Shaping a minibinder for a WHG domain protein

The starting design is a 63-residue minibinder that rests two helices against a WHG domain-containing protein from Actinomycetes, possibly just one domain of that protein. The binder's second helix makes most of the contacts, setting Phe52 and Phe55 against the target's Tyr22 and Phe25, while its first helix lies along target Leu52 and offers acidic side chains to target Arg55 and Lys59.

Target sequence: MDATYATPGTPYERILKAAEAYVRFAAERPHQFRLLADPPNEPGALPGVADLVERHNDKLAAAINDGIADGTINPHLDPTTTATVLWAAMNGVLALHWRADRLRTDDTQVRGFVAAMTELVSAGLRRR

Starting design: MTEKEEDKEFVERFERDLEEERERKRRLLRENGGSPEALRFFEEEIDAVADFVEFYKEFYIDN

All structures and binding effects here are computed, not measured. Each mutant carries substitutions in the binder and is compared with the parent, the best design up to that point.

Problem: Binder Glu6 makes a backbone hydrogen bond to target Arg55. What happens on changing glutamate 6 to leucine?

Solution: The predicted effect is neutral, and the parent stays. Leu6 only grazes Arg55, and binder Phe52 loses touch with target Tyr22. The hydrogen bond seems dispensable.

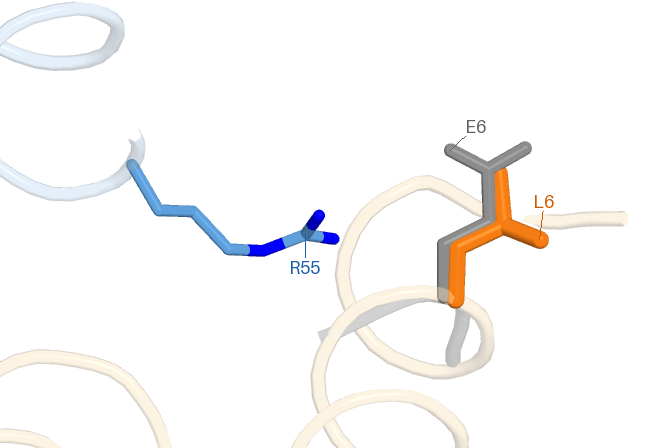
Glutamate 6 to leucine beside target Arg55, with the old side chain gray, the new one orange and target residues blue. Throughout, dashed lines are the polar contacts of just the one model drawn; the text counts only contacts that most of the models share.

Problem: Binder Glu44 hydrogen-bonds to target His31, while Asp51 touches target Phe25 and Gln32 and forms a salt bridge with Arg29. How does glutamate 44 to aspartate fare with aspartate 51 to valine?

Solution: This mutant is superior by the score and becomes the parent. Asp44 just brushes target His31 and Leu35, and Val51 keeps the old neighbors without the salt bridge. A nonpolar group may suit the ring of Phe25, though either substitution could be responsible.

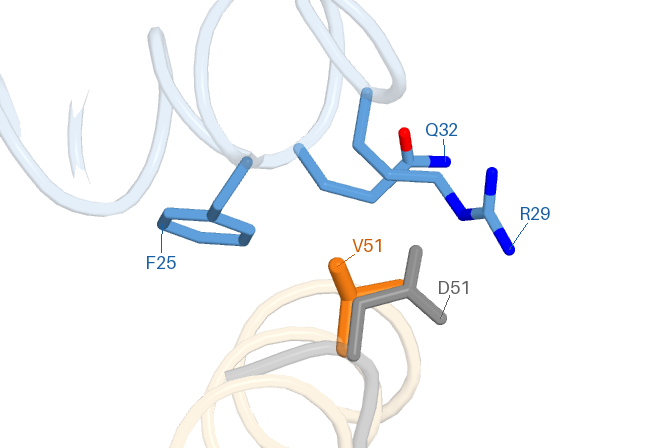
Aspartate 51 to valine, with target Phe25, Arg29 and Gln32.

Problem: Binder Ala48 nestles against target Gln32, Leu35 and Leu36. What does alanine 48 to histidine do?

Solution: The predicted effect is negative, so alanine stays. The mutant cannot be placed reliably on the target, probably because a ring needs more room than this spot offers.

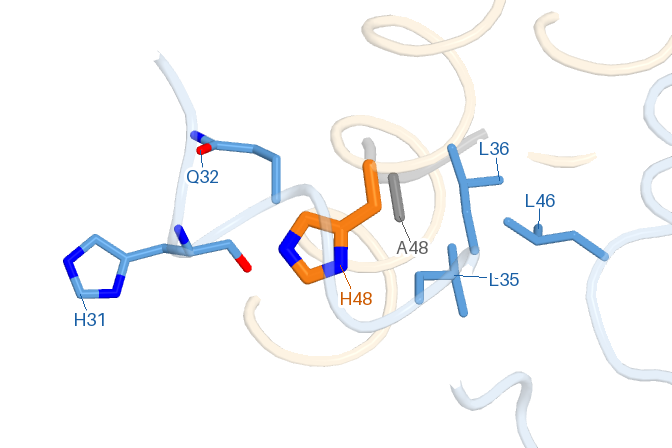
Alanine 48 to histidine, with target His31, Gln32, Leu35, Leu36 and Leu46.

Problem: Binder Glu3 pairs with target Lys59, and Phe10 lies on target Leu52 and Arg55. What comes of glutamate 3 to tryptophan plus phenylalanine 10 to aspartate?

Solution: The mutant is far inferior by the score and is dropped. Its position on the target is uncertain. Losing a salt bridge and putting a charge against a leucine could both hurt.

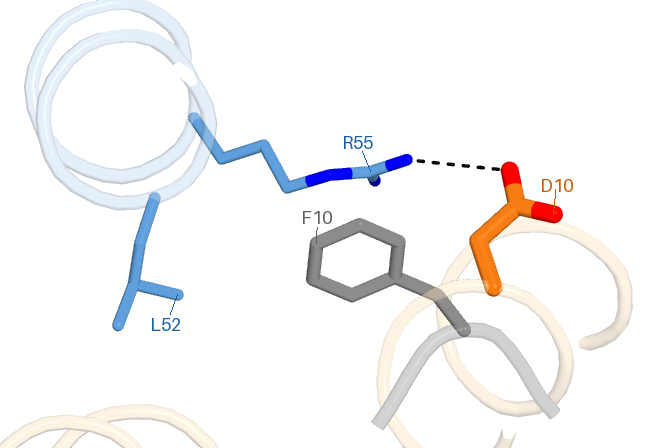
Phenylalanine 10 to aspartate, with target Leu52 and Arg55.

Problem: Binder Tyr56 contacts target Leu52, Arg55 and His56, and hydrogen-bonds to Arg55. What about tyrosine 56 to threonine?

Solution: The predicted effect is strongly negative, and the parent stands. No dependable binding arrangement emerges. Threonine is presumably too short to cover the surface that the ring spans.

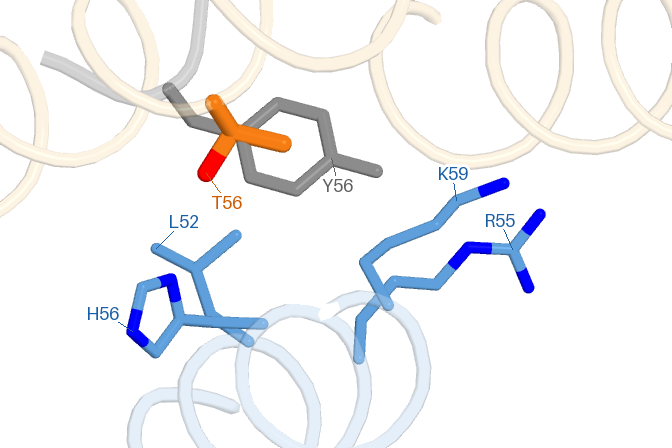
Tyrosine 56 to threonine, with target Leu52, Arg55, His56 and Lys59.

Problem: Binder Glu54 forms a salt bridge with target Arg29, and Phe59 rests on target Lys17, Ala18 and Ala21. How do glutamate 54 to glutamine and phenylalanine 59 to leucine perform together?

Solution: The predicted effect is positive, and both are carried forward. Gln54 leans on target Phe25, Leu59 keeps Lys17 and Ala18, and binder Asp44 settles against target His31. Leucine may be enough for this alanine-lined patch, but the contacts do not clearly explain the gain.

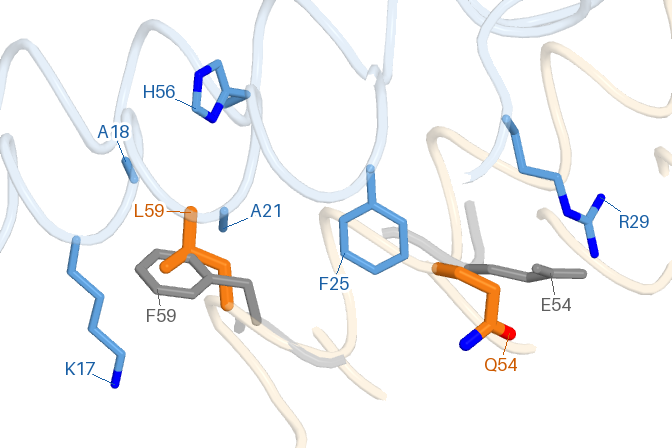
Phenylalanine 59 to leucine and glutamate 54 to glutamine, with target Lys17, Ala18, Ala21, Phe25 and Arg29.

Problem: Binder Asp7 forms salt bridges with target Arg55 and Lys59, near where Phe10 meets target Leu52 and Arg55. What follows from aspartate 7 to tyrosine with phenylalanine 10 to threonine?

Solution: By the score this pair is far inferior, and neither is kept. The model finds no convincing placement. The first helix gives up both charge pairing and nonpolar cover, and either loss might be to blame.

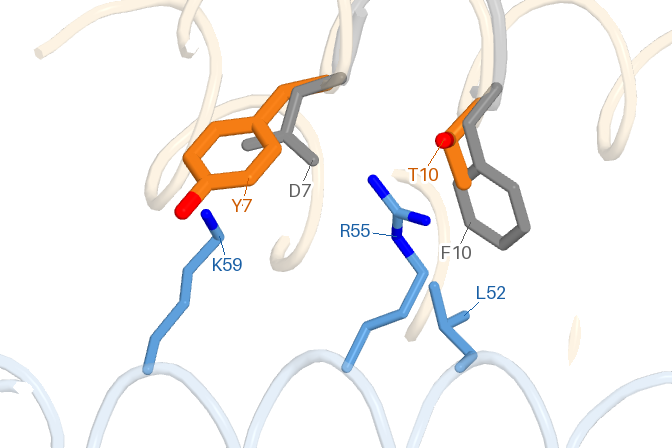
Phenylalanine 10 to threonine and aspartate 7 to tyrosine, overlaid on the parent's pose, with target Leu52, Arg55 and Lys59.

Problem: Binder Phe10 covers target Leu52 and Arg55, and Leu59 touches target Lys17 and Ala18. What if we change phenylalanine 10 to asparagine and leucine 59 to phenylalanine?

Solution: The predicted effect is negative, leaving the parent in place. Phe59 regains target Ala21, but Asn10 reaches only Arg55. Uncovering Leu52 is a plausible cost, although reversing the earlier substitution at 59 may also matter.

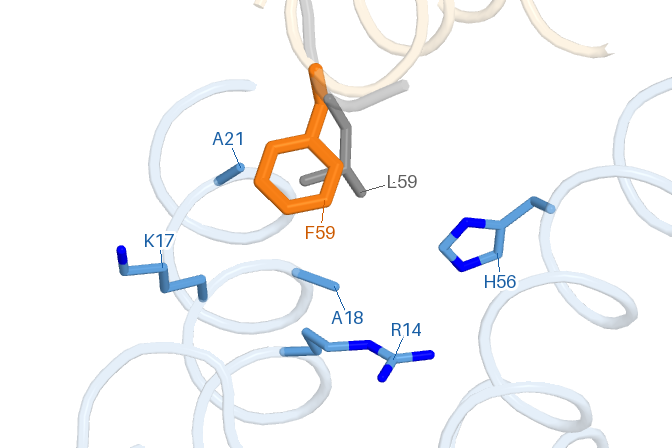
Leucine 59 to phenylalanine, with target Arg14, Lys17, Ala18, Ala21 and His56.

Problem: Binder Phe52 sits among target Leu36, Val49, Leu52 and Val53, and Glu58 touches target Phe25. How does phenylalanine 52 to tryptophan do alongside glutamate 58 to aspartate?

Solution: The mutant is inferior by the score and is set aside. Trp52 reaches target Tyr22, Phe25 and His56 while losing Val49, and Asp58 has no lasting contact. The larger ring may fit awkwardly despite its reach, or the shorter acid may be the problem.

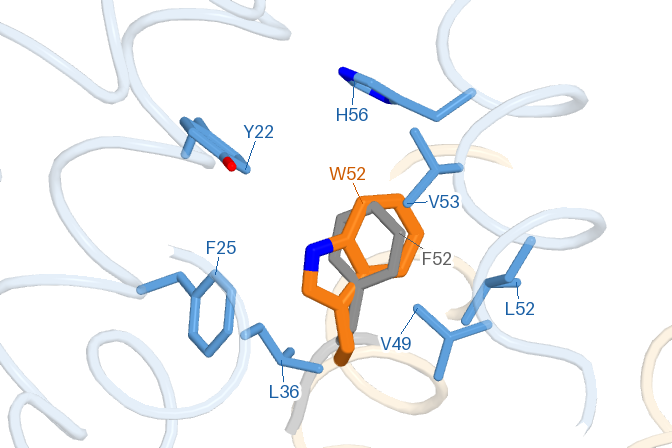
Phenylalanine 52 to tryptophan, with target Tyr22, Phe25, Leu36, Val49, Leu52, Val53 and His56.

Problem: Binder Val49 touches target Leu46, while Tyr56 spans target Leu52, Arg55, His56 and Lys59, with a hydrogen bond to Arg55. What is the effect of valine 49 to leucine with tyrosine 56 to glutamine?

Solution: The predicted effect is negative, so the parent remains. Leu49 adds target Pro47 and Val49, but binder Ile46 loses Pro47. Gln56 holds only target Leu52, hydrogen-bonding to its backbone, which probably does not make up for the missing ring.

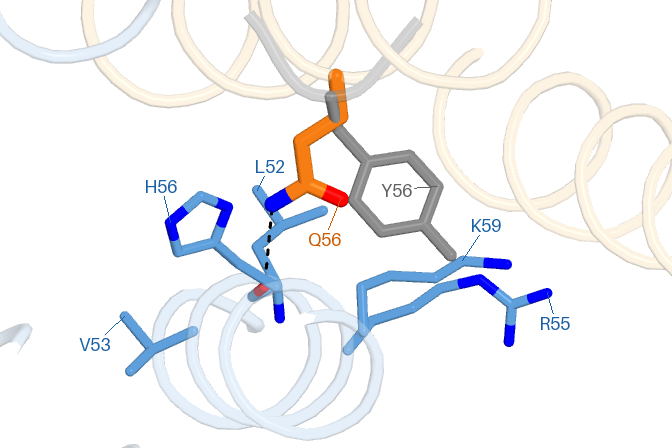
Tyrosine 56 to glutamine, with target Leu52, Val53, Arg55, His56 and Lys59.

Problem: Binder Gln54 leans on target Phe25, and Tyr56 has the same partners as before. How does glutamine 54 to aspartate combine with tyrosine 56 to phenylalanine?

Solution: The pair is superior by the score, giving a new parent. Phe56 keeps target Leu52, Arg55, His56 and Lys59 without the hydrogen bond, and Asp54 makes no consistent contact. The ring appears to matter more than the hydroxyl, though the gain cannot be assigned to one substitution.

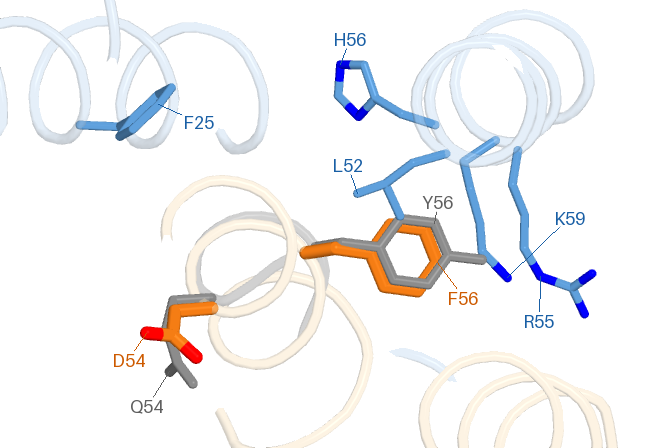
Tyrosine 56 to phenylalanine and glutamine 54 to aspartate, with target Phe25, Leu52, Arg55, His56 and Lys59.

Problem: Binder Glu45 touches Ala45 and Leu46 in a target loop, close to the like charge of target Glu42. What does glutamate 45 to aspartate bring?

Solution: Its predicted effect is negative, and it is not kept. Asp45 retains Ala45 and Leu46 and is no longer close to Glu42, so the contacts do not explain the loss. Aspartate's weaker preference for helices might contribute.

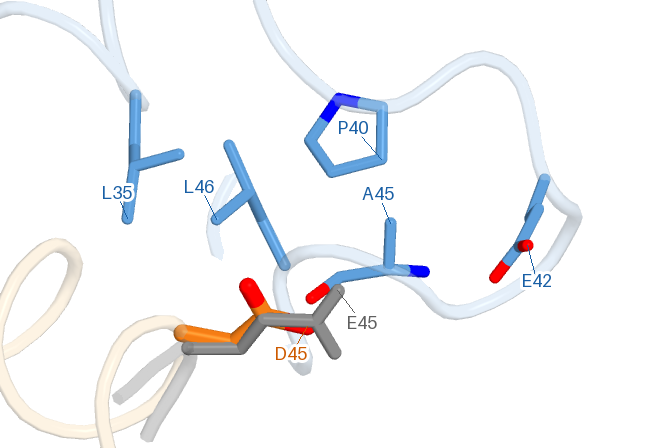
Glutamate 45 to aspartate, with target Leu35, Pro40, Glu42, Ala45 and Leu46.

Problem: Binder Val49 meets target Leu46, while Ile61 has no regular partner on the target. What happens with valine 49 to tyrosine and isoleucine 61 to leucine?

Solution: The mutant is far inferior by the score and is discarded. Tyr49 adds target Leu36 and Val49, while Leu61 stays clear of the target. Binder Glu45 loses target Ala45 and Leu46, and binder Glu21 shifts from target Pro47 to Leu46, suggesting that the bulky ring disturbs the fit along this loop.

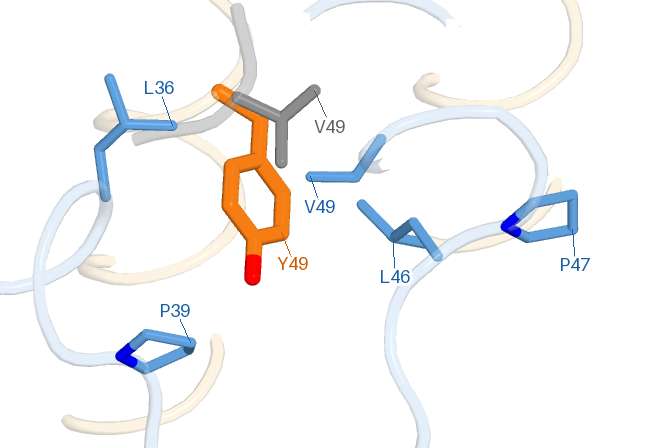
Valine 49 to tyrosine, with target Leu36, Pro39, Leu46, Pro47 and Val49.

Problem: Binder Val51 contacts target Phe25, Arg29 and Gln32. How does valine 51 to alanine fare?

Solution: The predicted effect is positive, and alanine joins the parent. Ala51 keeps Phe25 and Gln32 but releases Arg29. A methyl group may let the helix sit more comfortably here, and alanine also favors helices more than valine does.

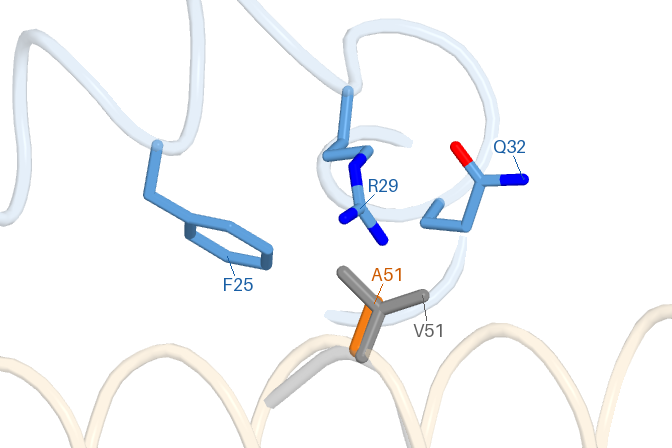
Valine 51 to alanine, with target Phe25, Arg29 and Gln32.

Problem: Binder Val49 touches target Leu46, and Phe56 lies against target Arg55, His56 and Lys59. What results from valine 49 to tryptophan with phenylalanine 56 to threonine?

Solution: A strongly negative predicted effect leaves the parent unchanged. The mutant has no trustworthy modelled position. Threonine at 56 was already costly alone, so this says little about tryptophan at 49.

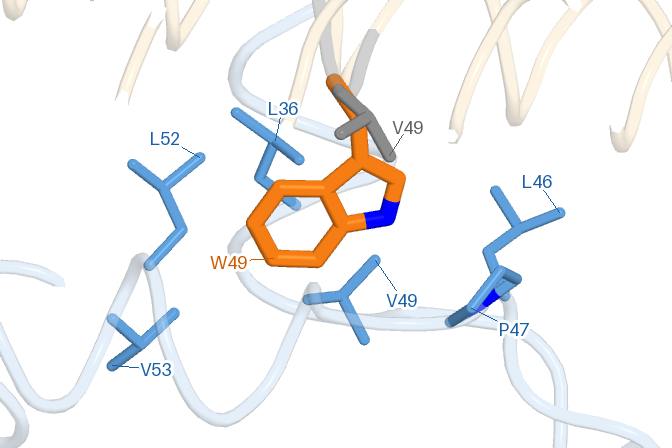
Valine 49 to tryptophan, with target Leu36, Leu46, Pro47, Val49, Leu52 and Val53.

Problem: Binder Phe10 contacts target Asp51, Leu52 and Arg55, and Glu45 contacts target Ala45 and Leu46. What about phenylalanine 10 to tryptophan with glutamate 45 to arginine?

Solution: This mutant is superior by the score and takes over as parent. Trp10 covers the same residues with a broader ring, and Arg45 extends to target Pro40. A positive charge may also suit a loop carrying target Glu42, although no salt bridge appears. Either substitution, or both, could supply the gain.

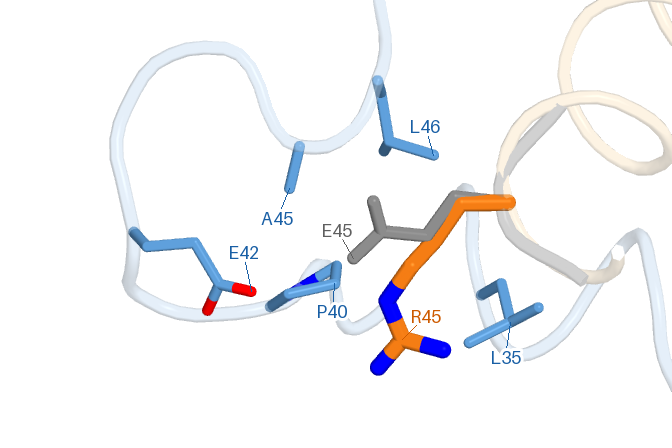
Glutamate 45 to arginine, with target Leu35, Pro40, Glu42, Ala45 and Leu46.

Problem: Binder Val49 touches target Leu46, and Ala51 touches target Phe25 and Gln32. How do valine 49 to alanine and alanine 51 to leucine work together?

Solution: The predicted effect is strongly negative, and both are rejected. Ala49 loses Leu46 and only skims target Leu36, Val49 and Leu52, binder Ile46 loses target Pro47, and Leu51 reaches target Arg29. The pair may leave a gap at 49 while crowding 51.

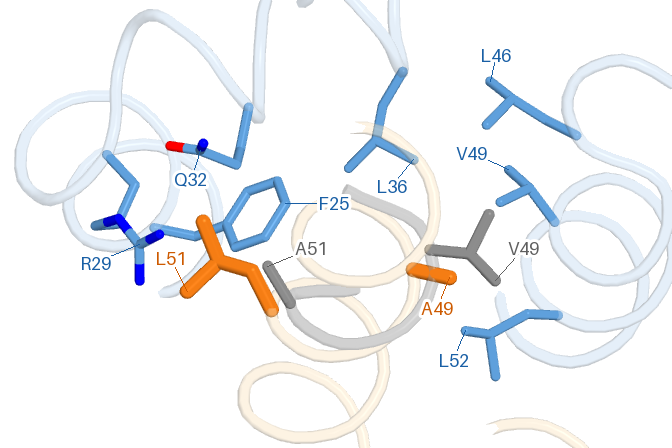
Alanine 51 to leucine and valine 49 to alanine, with target Phe25, Arg29, Gln32, Leu36, Leu46, Val49 and Leu52.

The best design is therefore the parent that gained Trp10 and Arg45, and it also carries Asp44, Ala51, Asp54, Phe56 and Leu59. It is far superior to the start by the score, with a confidently predicted interface in which Asp44 hydrogen-bonds to target His31 and Asp54 pairs with target Arg29.

Final design: MTEKEEDKEWVERFERDLEEERERKRRLLRENGGSPEALRFFEDRIDAVAAFVDFFKELYIDN

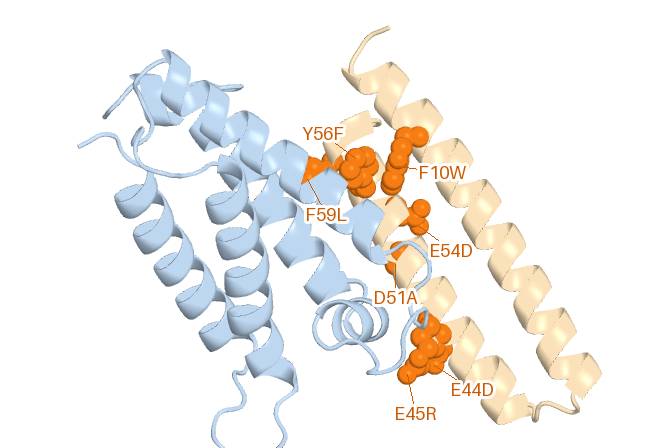
The whole final complex, with the target pale blue, the binder pale orange and side chains that differ from the start as orange spheres.

For this target, the predictions favor a core of aromatic binder residues: phenylalanine at 56 and a large ring at 10 over target Leu52 and Arg55, with Phe52 and the untested Phe55 against target Tyr22 and Phe25. They favor alanine at binder positions 48 and 51, beside target Gln32, and valine at 49 against target Leu46, though every alternative at 49 came with a second substitution. Around the edge, the favored design keeps Glu3 and Asp7 facing the target's basic Arg55 and Lys59 patch, Arg45 along the loop at target Pro40, and Leu59 on target Ala18 and Ala21.

The predictions discourage smaller polar side chains at binder positions 10 and 56, extra bulk at 48 and aspartate at 45, and less certainly a larger residue at 49, 51 or 52. Broad nonpolar cover with a comfortable fit appears to count for more than any one hydrogen bond.